The target is a DUF3630 family protein from Alteromonadaceae bacteria. Its binding site is made of loops and neighbouring strands, where acidic side chains mix with hydrophobic ones.

Target sequence: MQNLTKEDIQQHAVVNEQSVEIRVALPLTPLKTQQWAEKFCGLFDFKLSETDWGADRFQAVITANKGDTDLQCMLCIEWLCEAIWLEPIGTQQSPSIILNYLIQQ

Starting antibody Fv: VH: EVQLVQSGAEVKKPGSSVKVSCKASGGSFDSSAFSWVRQAPGQGLEWMGAIFLFFGSANYAQKFQGRVTITADESTSTAYMELSSLRSEDTAVYYCARRILGLNKLHYWGQGTLVTVSS VL: NFMLTQPHSVSESPGKTVTISCTRSSGKIISSRIQWYQQRPGSAPTTVIYEDDKRPSGVPDRFSGSIDSSSNSASLTISGLKTEDEADYYCQSYPRGLSAVIFGGGTKLTVL

Here is the predicted structure of the unmutated complex.
């Protein structure tokens, strides 16, 4: 697997449909998906929890509580549409807040 | 290259079931998604559902939930679609379509299987 | 869910250019990853465009795809029309978060 880098994520993250879409290659096995999620979270100081699998979808809650940052979002991967995205959780979050956090790390 | 060969045409009575096969060759079978799409005479394409082989689970279109079952057999490189409680409006050509995830991202289509439901 | 709306039919003369539209009823077309399929009578569909504007190997470069955010539509453009292009054309989307495949209603292209 090509190493996932902070720079690749930052270059390919965009606000889309009330979320931040990350336009990089999808992991193609359950093991690689778990590894991808853990790597992504490590790169951006997220804590990964509450993983859930559907028939063609992976979800997890990710949180960052650091300095002035108190961020909670859902990491989603869906294979039918081949997309990775972050959805804000709660009314205090927005896609712009998530994107700014990713870009500033 | 990637090829999909489907089972032959079938004539069925109302209330029965049909199981259509789709044998795949070429590309990695494990990283494939197989969709089933039908087309009634003179009508457009209608998605029925898909199976994702790396964890063996299927999604179904809401219209077909409870009547359709999509499976795959890795040892024979074959995907299957079974439709139960057949009605005359299920008369259609049934296509399988394959996408190898992460590469190409193209749908490759089988030749189609005509299923006729009549008394 | 949403609809992808195509004109029922279009026609044009050999050598000319035709554009077939595919309009998304709700949500944004730019996030839809639009495919285009050609289906000749009696045949299975084949892919002519994927991911909005990409052409599979073997598809002539006179086929092109585009997205127009302002009209919320995708377009298939066929230049230098040939009689062999006479077929039905379908657009298709993978809407995010729905785990579903949406097809347009199809467009019959006649080459006169």
């Amino acid at each position: 697997m090509q190493n996932l880098t902070k720079e690749d994520i930052q270059q390919h993250a965009v606000v889309n449909e009330q979320s931040v879409e990350i336009r990089v290659a999808l992991p193609l096995t359950p093991l690689k998906t778990q590894q991808w999620a853990e790597k992504f979270c490590g790169l951006f100081d997220f804590k990964l929890s509450e993983t859930d699998w559907g028939a063609d979808r992976f979800q997890a809650v990710i949180t960052a509580n650091k300095g002035d940052t108190d961020l909670q979002c859902m990491l989603c991967i869906e294979w039918l549409c081949e997309a990775i995205w972050l959805e804000p959780i709660g009314t205090q979050q927005s896609p712009s807040i998530i994107l700014n956090y990713l870009i500033q790390q | 290259e990637v090829q999909l060969v489907q089972s032959g045409a079938e004539v069925k009575k109302p209330g029965s079931s049909v199981k259509v096969s789709c044998k795949a060759s070429g590309g990695s079978f494990d990283s494939s998604a197989f969709s089933w799409v039908r087309q009634a005479p003179g009508q457009g394409l209608e998605w029925m559902g898909a199976i994702f082989l790396f964890f063996g689970s299927a999604n179904y279109a809401q219209k077909f939930q409870g009547r359709v079952t999509i499976t795959a057999d890795e040892s024979t490189s074959t995907a299957y679609m079974e439709l139960s409680s057949l009605r005359s409006e299920d008369t259609a050509v049934y296509y399988c379509a394959r996408r190898i995830l992460g590469l190409n991202k193209l749908h490759y289509w089988g030749q189609g299987t005509l299923v006729t439901v009549s008394s | 869910n949403f609809m992808l709306t195509q004109p029922h039919s279009v026609s044009e003369s050999p050598g000319k250019t035709v554009t077939i539209s595919c309009t998304r009823s709700s949500g944004k077309i730019i996030s839809s990853r639009i495919q285009w399929y050609q289906q000749r009578p009696g045949s299975a569909p084949t892919t002519v465009i994927y991911e909005d504007d990409k052409r599979p190997s073997g598809v002539p470069d006179r086929f092109s795809g585009s997205i127009d955010s302002s009209s919320n539509s995708a377009s298939l453009t066929i230049s230098g029309l040939k009689t062999e292009d006479e077929a039905d054309y379908y657009c298709q989307s993978y809407p995010r978060g729905l785990s579903a495949v949406i097809f347009g209603g199809g467009t019959k292209l006649t080459v006169l």

All structures and outcomes here come from computation, and none has been checked by experiment. Numbering is sequential along each chain. Antibody residues are labelled heavy-chain or light-chain, and all others belong to the target.

Heavy-chain Phe52 rests against target Asp56 and Leu80, while light-chain Ser31 hydrogen-bonds to Glu17. With valine in place of the first and histidine in place of the second, is the modelled binder better, worse or equivalent?

Prediction: Better, and this variant becomes the running best. Valine touches Trp79 and Leu80, and histidine lies against Asn16. The smaller valine may fit this hydrophobic patch more easily, though either swap could be responsible.

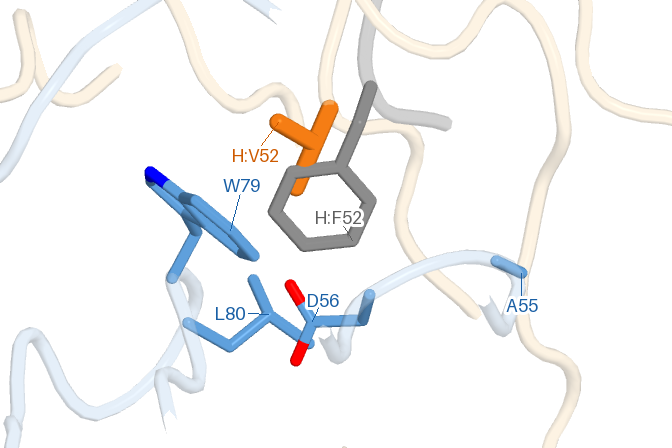
Valine (orange) in place of heavy-chain Phe52 (gray), with target Asp56, Trp79 and Leu80 (blue). Dashes in these pictures mark polar contacts in a single prediction; the text goes by what most predictions agree on, which may be fewer bonds.

Light-chain Leu98 hydrogen-bonds to target Glu78 through its backbone. Does valine in its place reduce the predicted hold?

Prediction: No, the hold is about the same, and leucine stays. Valine only grazes Glu78, which suggests the side chain here matters little.

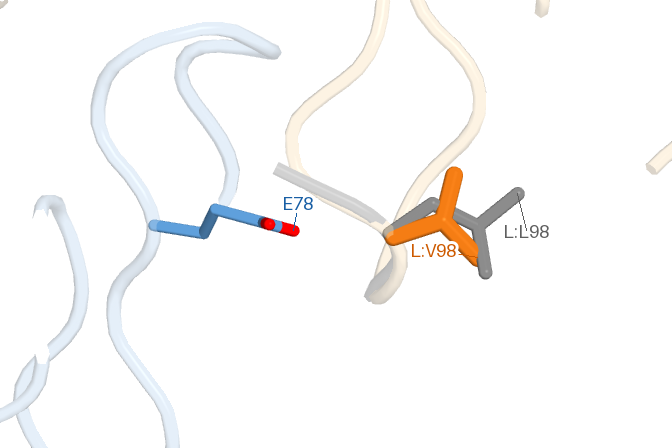
Valine in place of light-chain Leu98, beside target Glu78.

Heavy-chain Arg99 forms a salt bridge with target Glu82 and hydrogen-bonds to the backbone of Trp79 and Leu80. Light-chain Tyr94 covers Leu80 and Cys81. In which direction does computed binding move with tyrosine in place of that arginine and arginine in place of that tyrosine?

Prediction: Downward, so neither is kept. The new tyrosine hydrogen-bonds to Glu82, and the new arginine takes over the salt bridge and the bond to Leu80. Recreating those links apparently isn't enough, perhaps because the ring against Leu80 is gone.

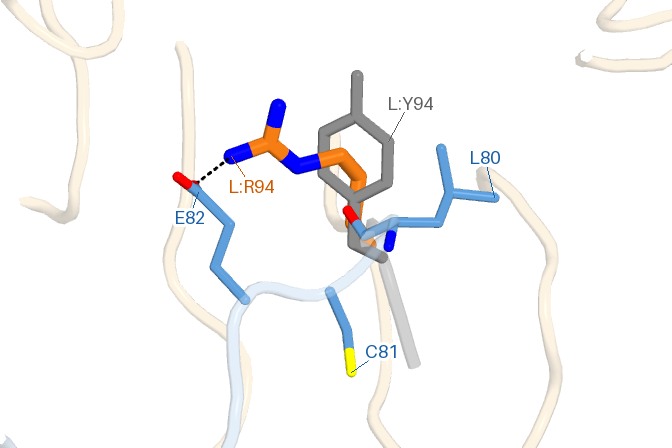
Arginine in place of light-chain Tyr94, with target Leu80, Cys81 and Glu82.

Heavy-chain Ser57 brushes target Ala55. Light-chain Arg96 hydrogen-bonds to Ser19, pairs with Glu21 and lies across Cys81, Ala83 and Trp85. Does alanine in place of the serine, with leucine in place of the arginine, favour or disfavour modelled binding?

Prediction: Neither, and the running best stands. Alanine settles against Ala55, while leucine retains only Trp85. Either the arginine's other contacts add little or the swaps offset each other.

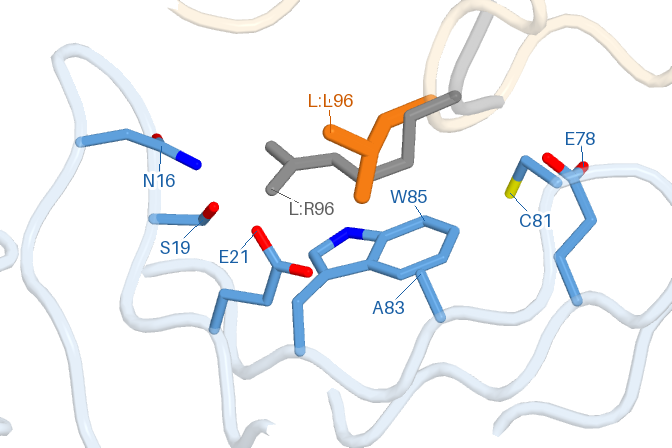
Leucine in place of light-chain Arg96, with target Ser19, Glu21 and Trp85.

Light-chain Tyr94 sits on target Leu80 and Cys81. Is a variant with phenylalanine in its place expected to hold on more tightly?

Prediction: Seemingly not; its grip is similar, and tyrosine stays. Phenylalanine touches the same residues, so the hydroxyl looks dispensable.

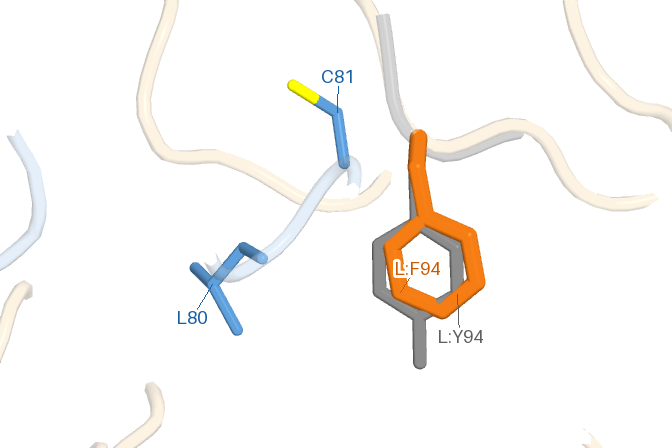
Phenylalanine in place of light-chain Tyr94, with target Leu80 and Cys81.

Light-chain Lys28 touches target Glu17, and light-chain His31 touches Asn16. If we put serine in place of each, does predicted binding go down?

Prediction: No, it holds steady, and the running best is unchanged. Both serines contact Glu17, the one replacing histidine with a hydrogen bond. Losing histidine so cheaply hints that heavy-chain Val52 drove the earlier gain, though the accompanying swap leaves that uncertain.

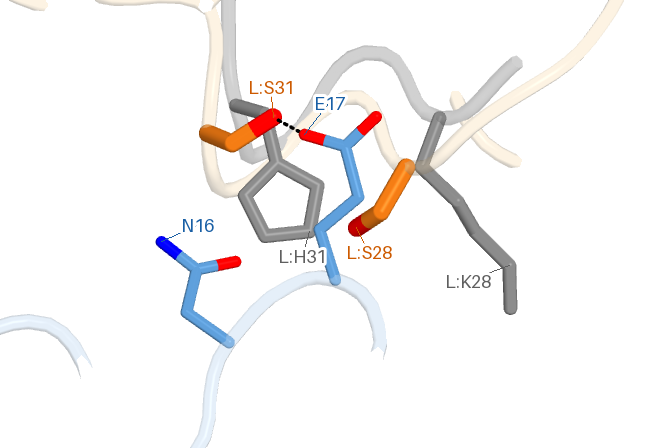
Serines in place of light-chain Lys28 and light-chain His31, with target Asn16 and Glu17.

Heavy-chain Phe55 lies against target Trp53, Ala55 and Trp79. Does leucine in its place give a better, worse or equivalent modelled binder?

Prediction: A better one, and the swap is carried forward. Leucine keeps both tryptophans and trades Ala55 for Asp56, while heavy-chain Ser57 closes in on Ala55. A smaller hydrophobic side chain probably lets this loop sit more snugly.

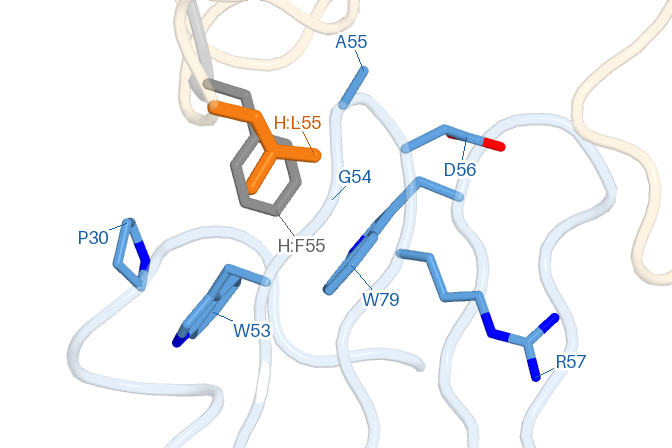
Leucine in place of heavy-chain Phe55, with target Trp53, Ala55, Asp56 and Trp79.

Next come serine in place of heavy-chain His107, threonine in place of light-chain Ile30 and arginine in place of light-chain Leu98. The leucine now just skims target Glu78, and the other two make no lasting contact. Do these swaps loosen the computed hold?

Prediction: No, it becomes firmer, and all three join the running best. Arginine's backbone hydrogen-bonds to Glu78, while serine and threonine remain without stable contacts. Elsewhere, light-chain His31 and light-chain Arg96 come to rest on Glu17. The benefit may be indirect, and the contacts don't single out a swap.

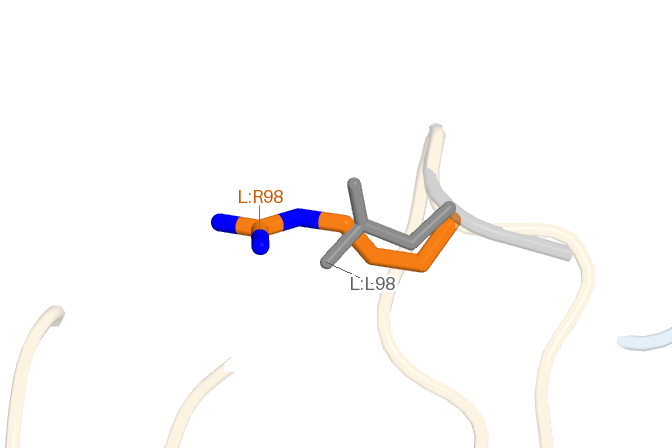
Arginine in place of light-chain Leu98.

Heavy-chain Phe54 spans target Leu28, Thr29, Pro30 and Trp79, and heavy-chain Leu55 meets Trp53, Asp56 and Trp79. Which way do isoleucine in place of the former and phenylalanine in place of the latter push predicted binding?

Prediction: Downward, and both are dropped. Isoleucine loses Pro30, while phenylalanine picks it up but leaves Asp56. Undoing the helpful leucine swap probably explains part of the decline; isoleucine's share is unclear.

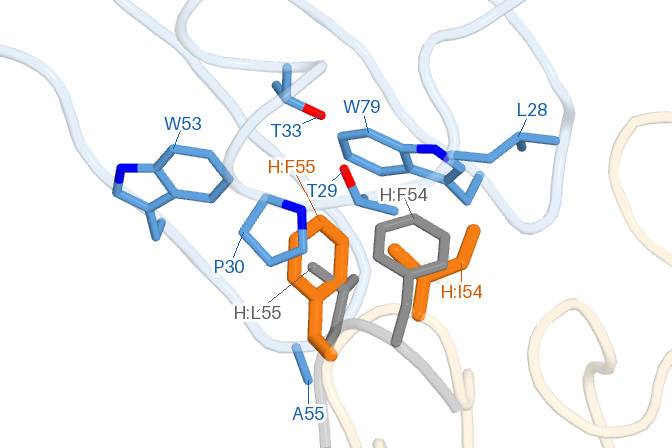
Isoleucine in place of heavy-chain Phe54 and phenylalanine in place of heavy-chain Leu55, with target Leu28, Pro30, Trp53 and Trp79.

Light-chain Arg96 reaches target Glu17, Ser19, Glu21, Cys81, Ala83 and Trp85, and the backbone of light-chain Gly97 hydrogen-bonds to Glu78. Does leucine in place of the arginine, with glutamate in place of the glycine, favour or disfavour modelled binding?

Prediction: It strongly disfavours binding, and neither swap stays. Leucine keeps Trp85 and adds a backbone bond to Arg57. Glutamate loses the Glu78 bond, touches Gln18 and lands near Glu87. Since leucine was tolerated in an earlier pairing, suspicion falls on glutamate, through charge repulsion or the loss of glycine's flexibility.

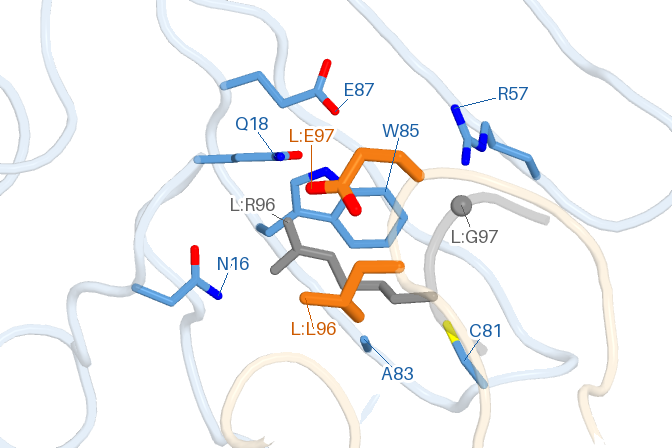
Leucine in place of light-chain Arg96 and glutamate in place of light-chain Gly97, with target Gln18, Arg57, Trp85 and Glu87.

Light-chain Arg98 makes a backbone hydrogen bond to target Glu78. Should we expect a tighter hold with histidine in its place?

Prediction: Seemingly not; the grip stays similar, and arginine remains. Histidine makes only glancing contact with Glu78, again suggesting a tolerant position.

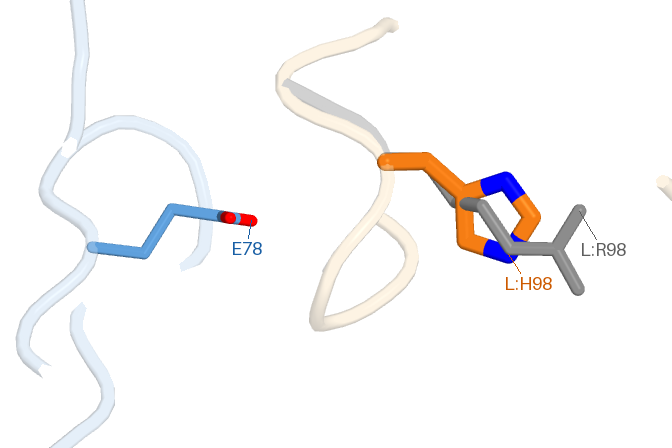
Histidine in place of light-chain Arg98, beside target Glu78.

If we put proline in place of light-chain Tyr94, which still covers target Leu80 and Cys81, does computed binding go down?

Prediction: Yes, it drops sharply, so tyrosine is retained. Proline reaches only Cys81, and light-chain His31 and light-chain Arg96 both lose Glu17. Besides removing the aromatic ring from Leu80, proline probably distorts the loop.

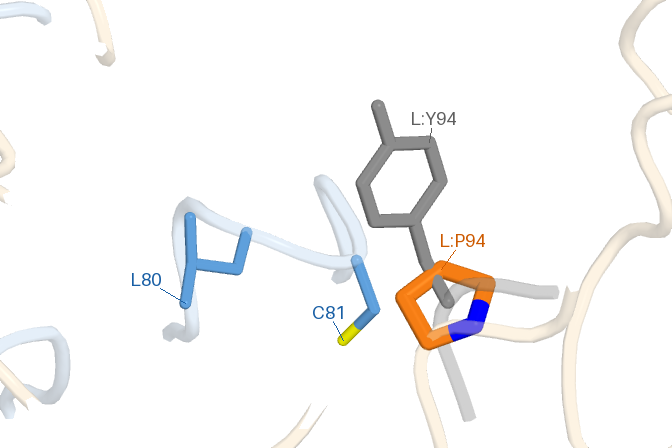
Proline in place of light-chain Tyr94, with target Leu80 and Cys81.

Heavy-chain Phe54 contacts target Leu28, Thr29, Pro30 and Trp79, and light-chain Ser99 hydrogen-bonds to Asp56 and Glu78. With methionine in place of the phenylalanine and asparagine in place of the serine, is the modelled binder better, worse or equivalent?

Prediction: Worse, leaving the running best intact. Methionine gives up Thr29 and Pro30, and asparagine finds no stable partner. The cost could lie in poorer packing, the missing hydrogen bonds or both.

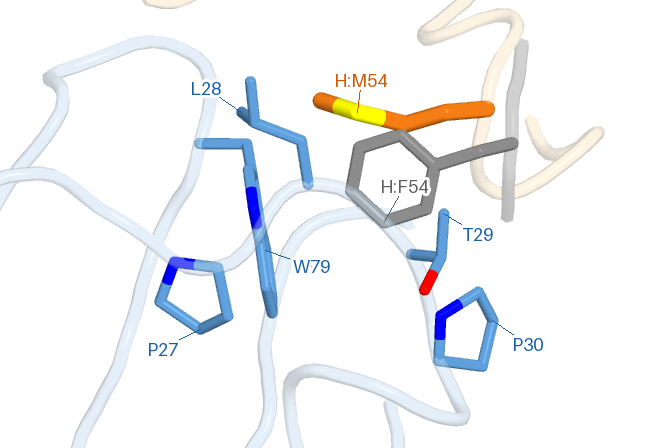
Methionine in place of heavy-chain Phe54, with target Leu28, Thr29, Pro30 and Trp79.

Consider lysine in place of heavy-chain Ala50, tyrosine in place of heavy-chain Gly102 and glutamate in place of heavy-chain Asn104. The alanine touches target Leu80, the glycine's backbone bonds to Glu82, and the asparagine has no lasting contact. Is the predicted hold reduced?

Prediction: Yes, greatly, and the variant is discarded. No reliable bound arrangement emerges, so contacts can't explain the result. Plausible causes include a charge beside hydrophobic Leu80, bulk replacing glycine and an extra acid facing an acidic site.

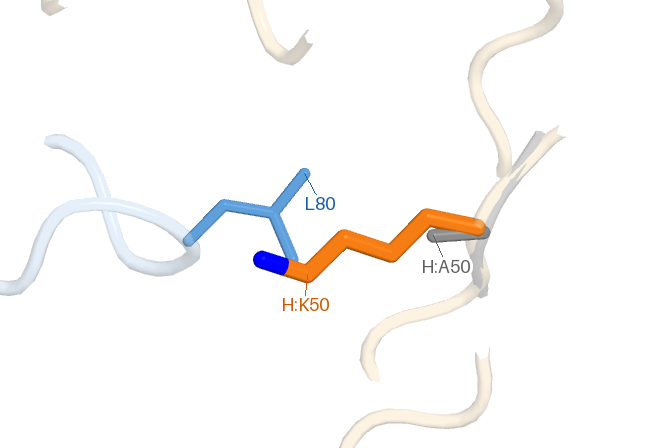
Lysine in place of heavy-chain Ala50, overlaid on the earlier design's pose beside target Leu80.

Heavy-chain Asn59 only brushes target Ala55, and heavy-chain Asn104 has no regular partner. In which direction do phenylalanine in place of the first and glycine in place of the second push computed binding?

Prediction: Upward, and both are kept. Phenylalanine spreads over Ala55, Asp56 and Leu80, while heavy-chain Ala50 and heavy-chain Val52 leave Leu80. Glycine grazes Glu82, and heavy-chain Lys105 trades its salt bridge there for a hydrogen bond to the backbone of Cys81. The ring's broader packing is an appealing explanation, but glycine may also help its loop adjust.

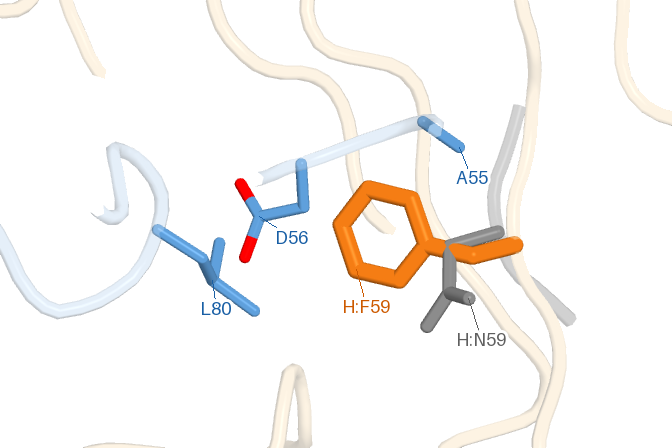
Phenylalanine in place of heavy-chain Asn59, with target Ala55, Asp56 and Leu80.

That variant is the best overall, and it is predicted to bind far better than the starting antibody.

Final sequence: VH: EVQLVQSGAEVKKPGSSVKVSCKASGGSFDSSAFSWVRQAPGQGLEWMGAIVLFLGSAFYAQKFQGRVTITADESTSTAYMELSSLRSEDTAVYYCARRILGLGKLSYWGQGTLVTVSS VL: NFMLTQPHSVSESPGKTVTISCTRSSGKITHSRIQWYQQRPGSAPTTVIYEDDKRPSGVPDRFSGSIDSSSNSASLTISGLKTEDEADYYCQSYPRGRSAVIFGGGTKLTVL

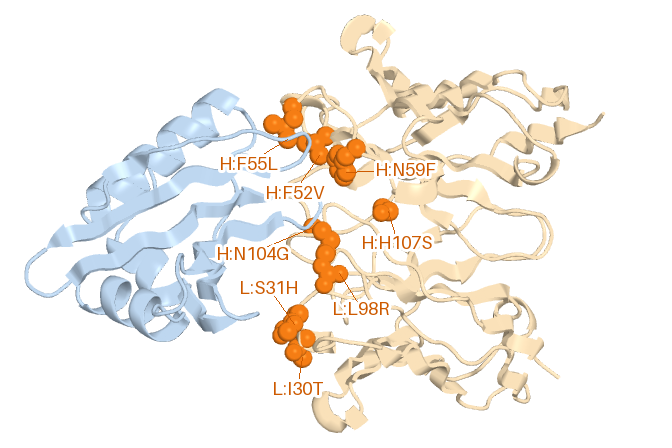
The final complex, with the target pale blue, the antibody pale orange and side chains that differ from the start as orange spheres.

For this target, the predictions favour well-fitted hydrophobic cover around Trp53, Trp79 and Leu80. That means aliphatic side chains at heavy-chain Val52 and heavy-chain Leu55, and aromatic rings at heavy-chain Phe54, heavy-chain Phe59 and light-chain Tyr94. Single swaps support the leucine and the light-chain ring, while the others are inferred from combined swaps.

They also favour polar partners for the target's acids: positive heavy-chain Arg99 for Glu82, the small hydroxyl side chain of light-chain Ser99 for Asp56 and Glu78, and backbone bonds from light-chain Gly97 and heavy-chain Gly102. Light-chain position 98 appears forgiving. The predictions argue against proline at light-chain position 94 and, less directly, against replacing those two glycines with larger residues, putting a charge against Leu80 or bringing an acid close to Glu87.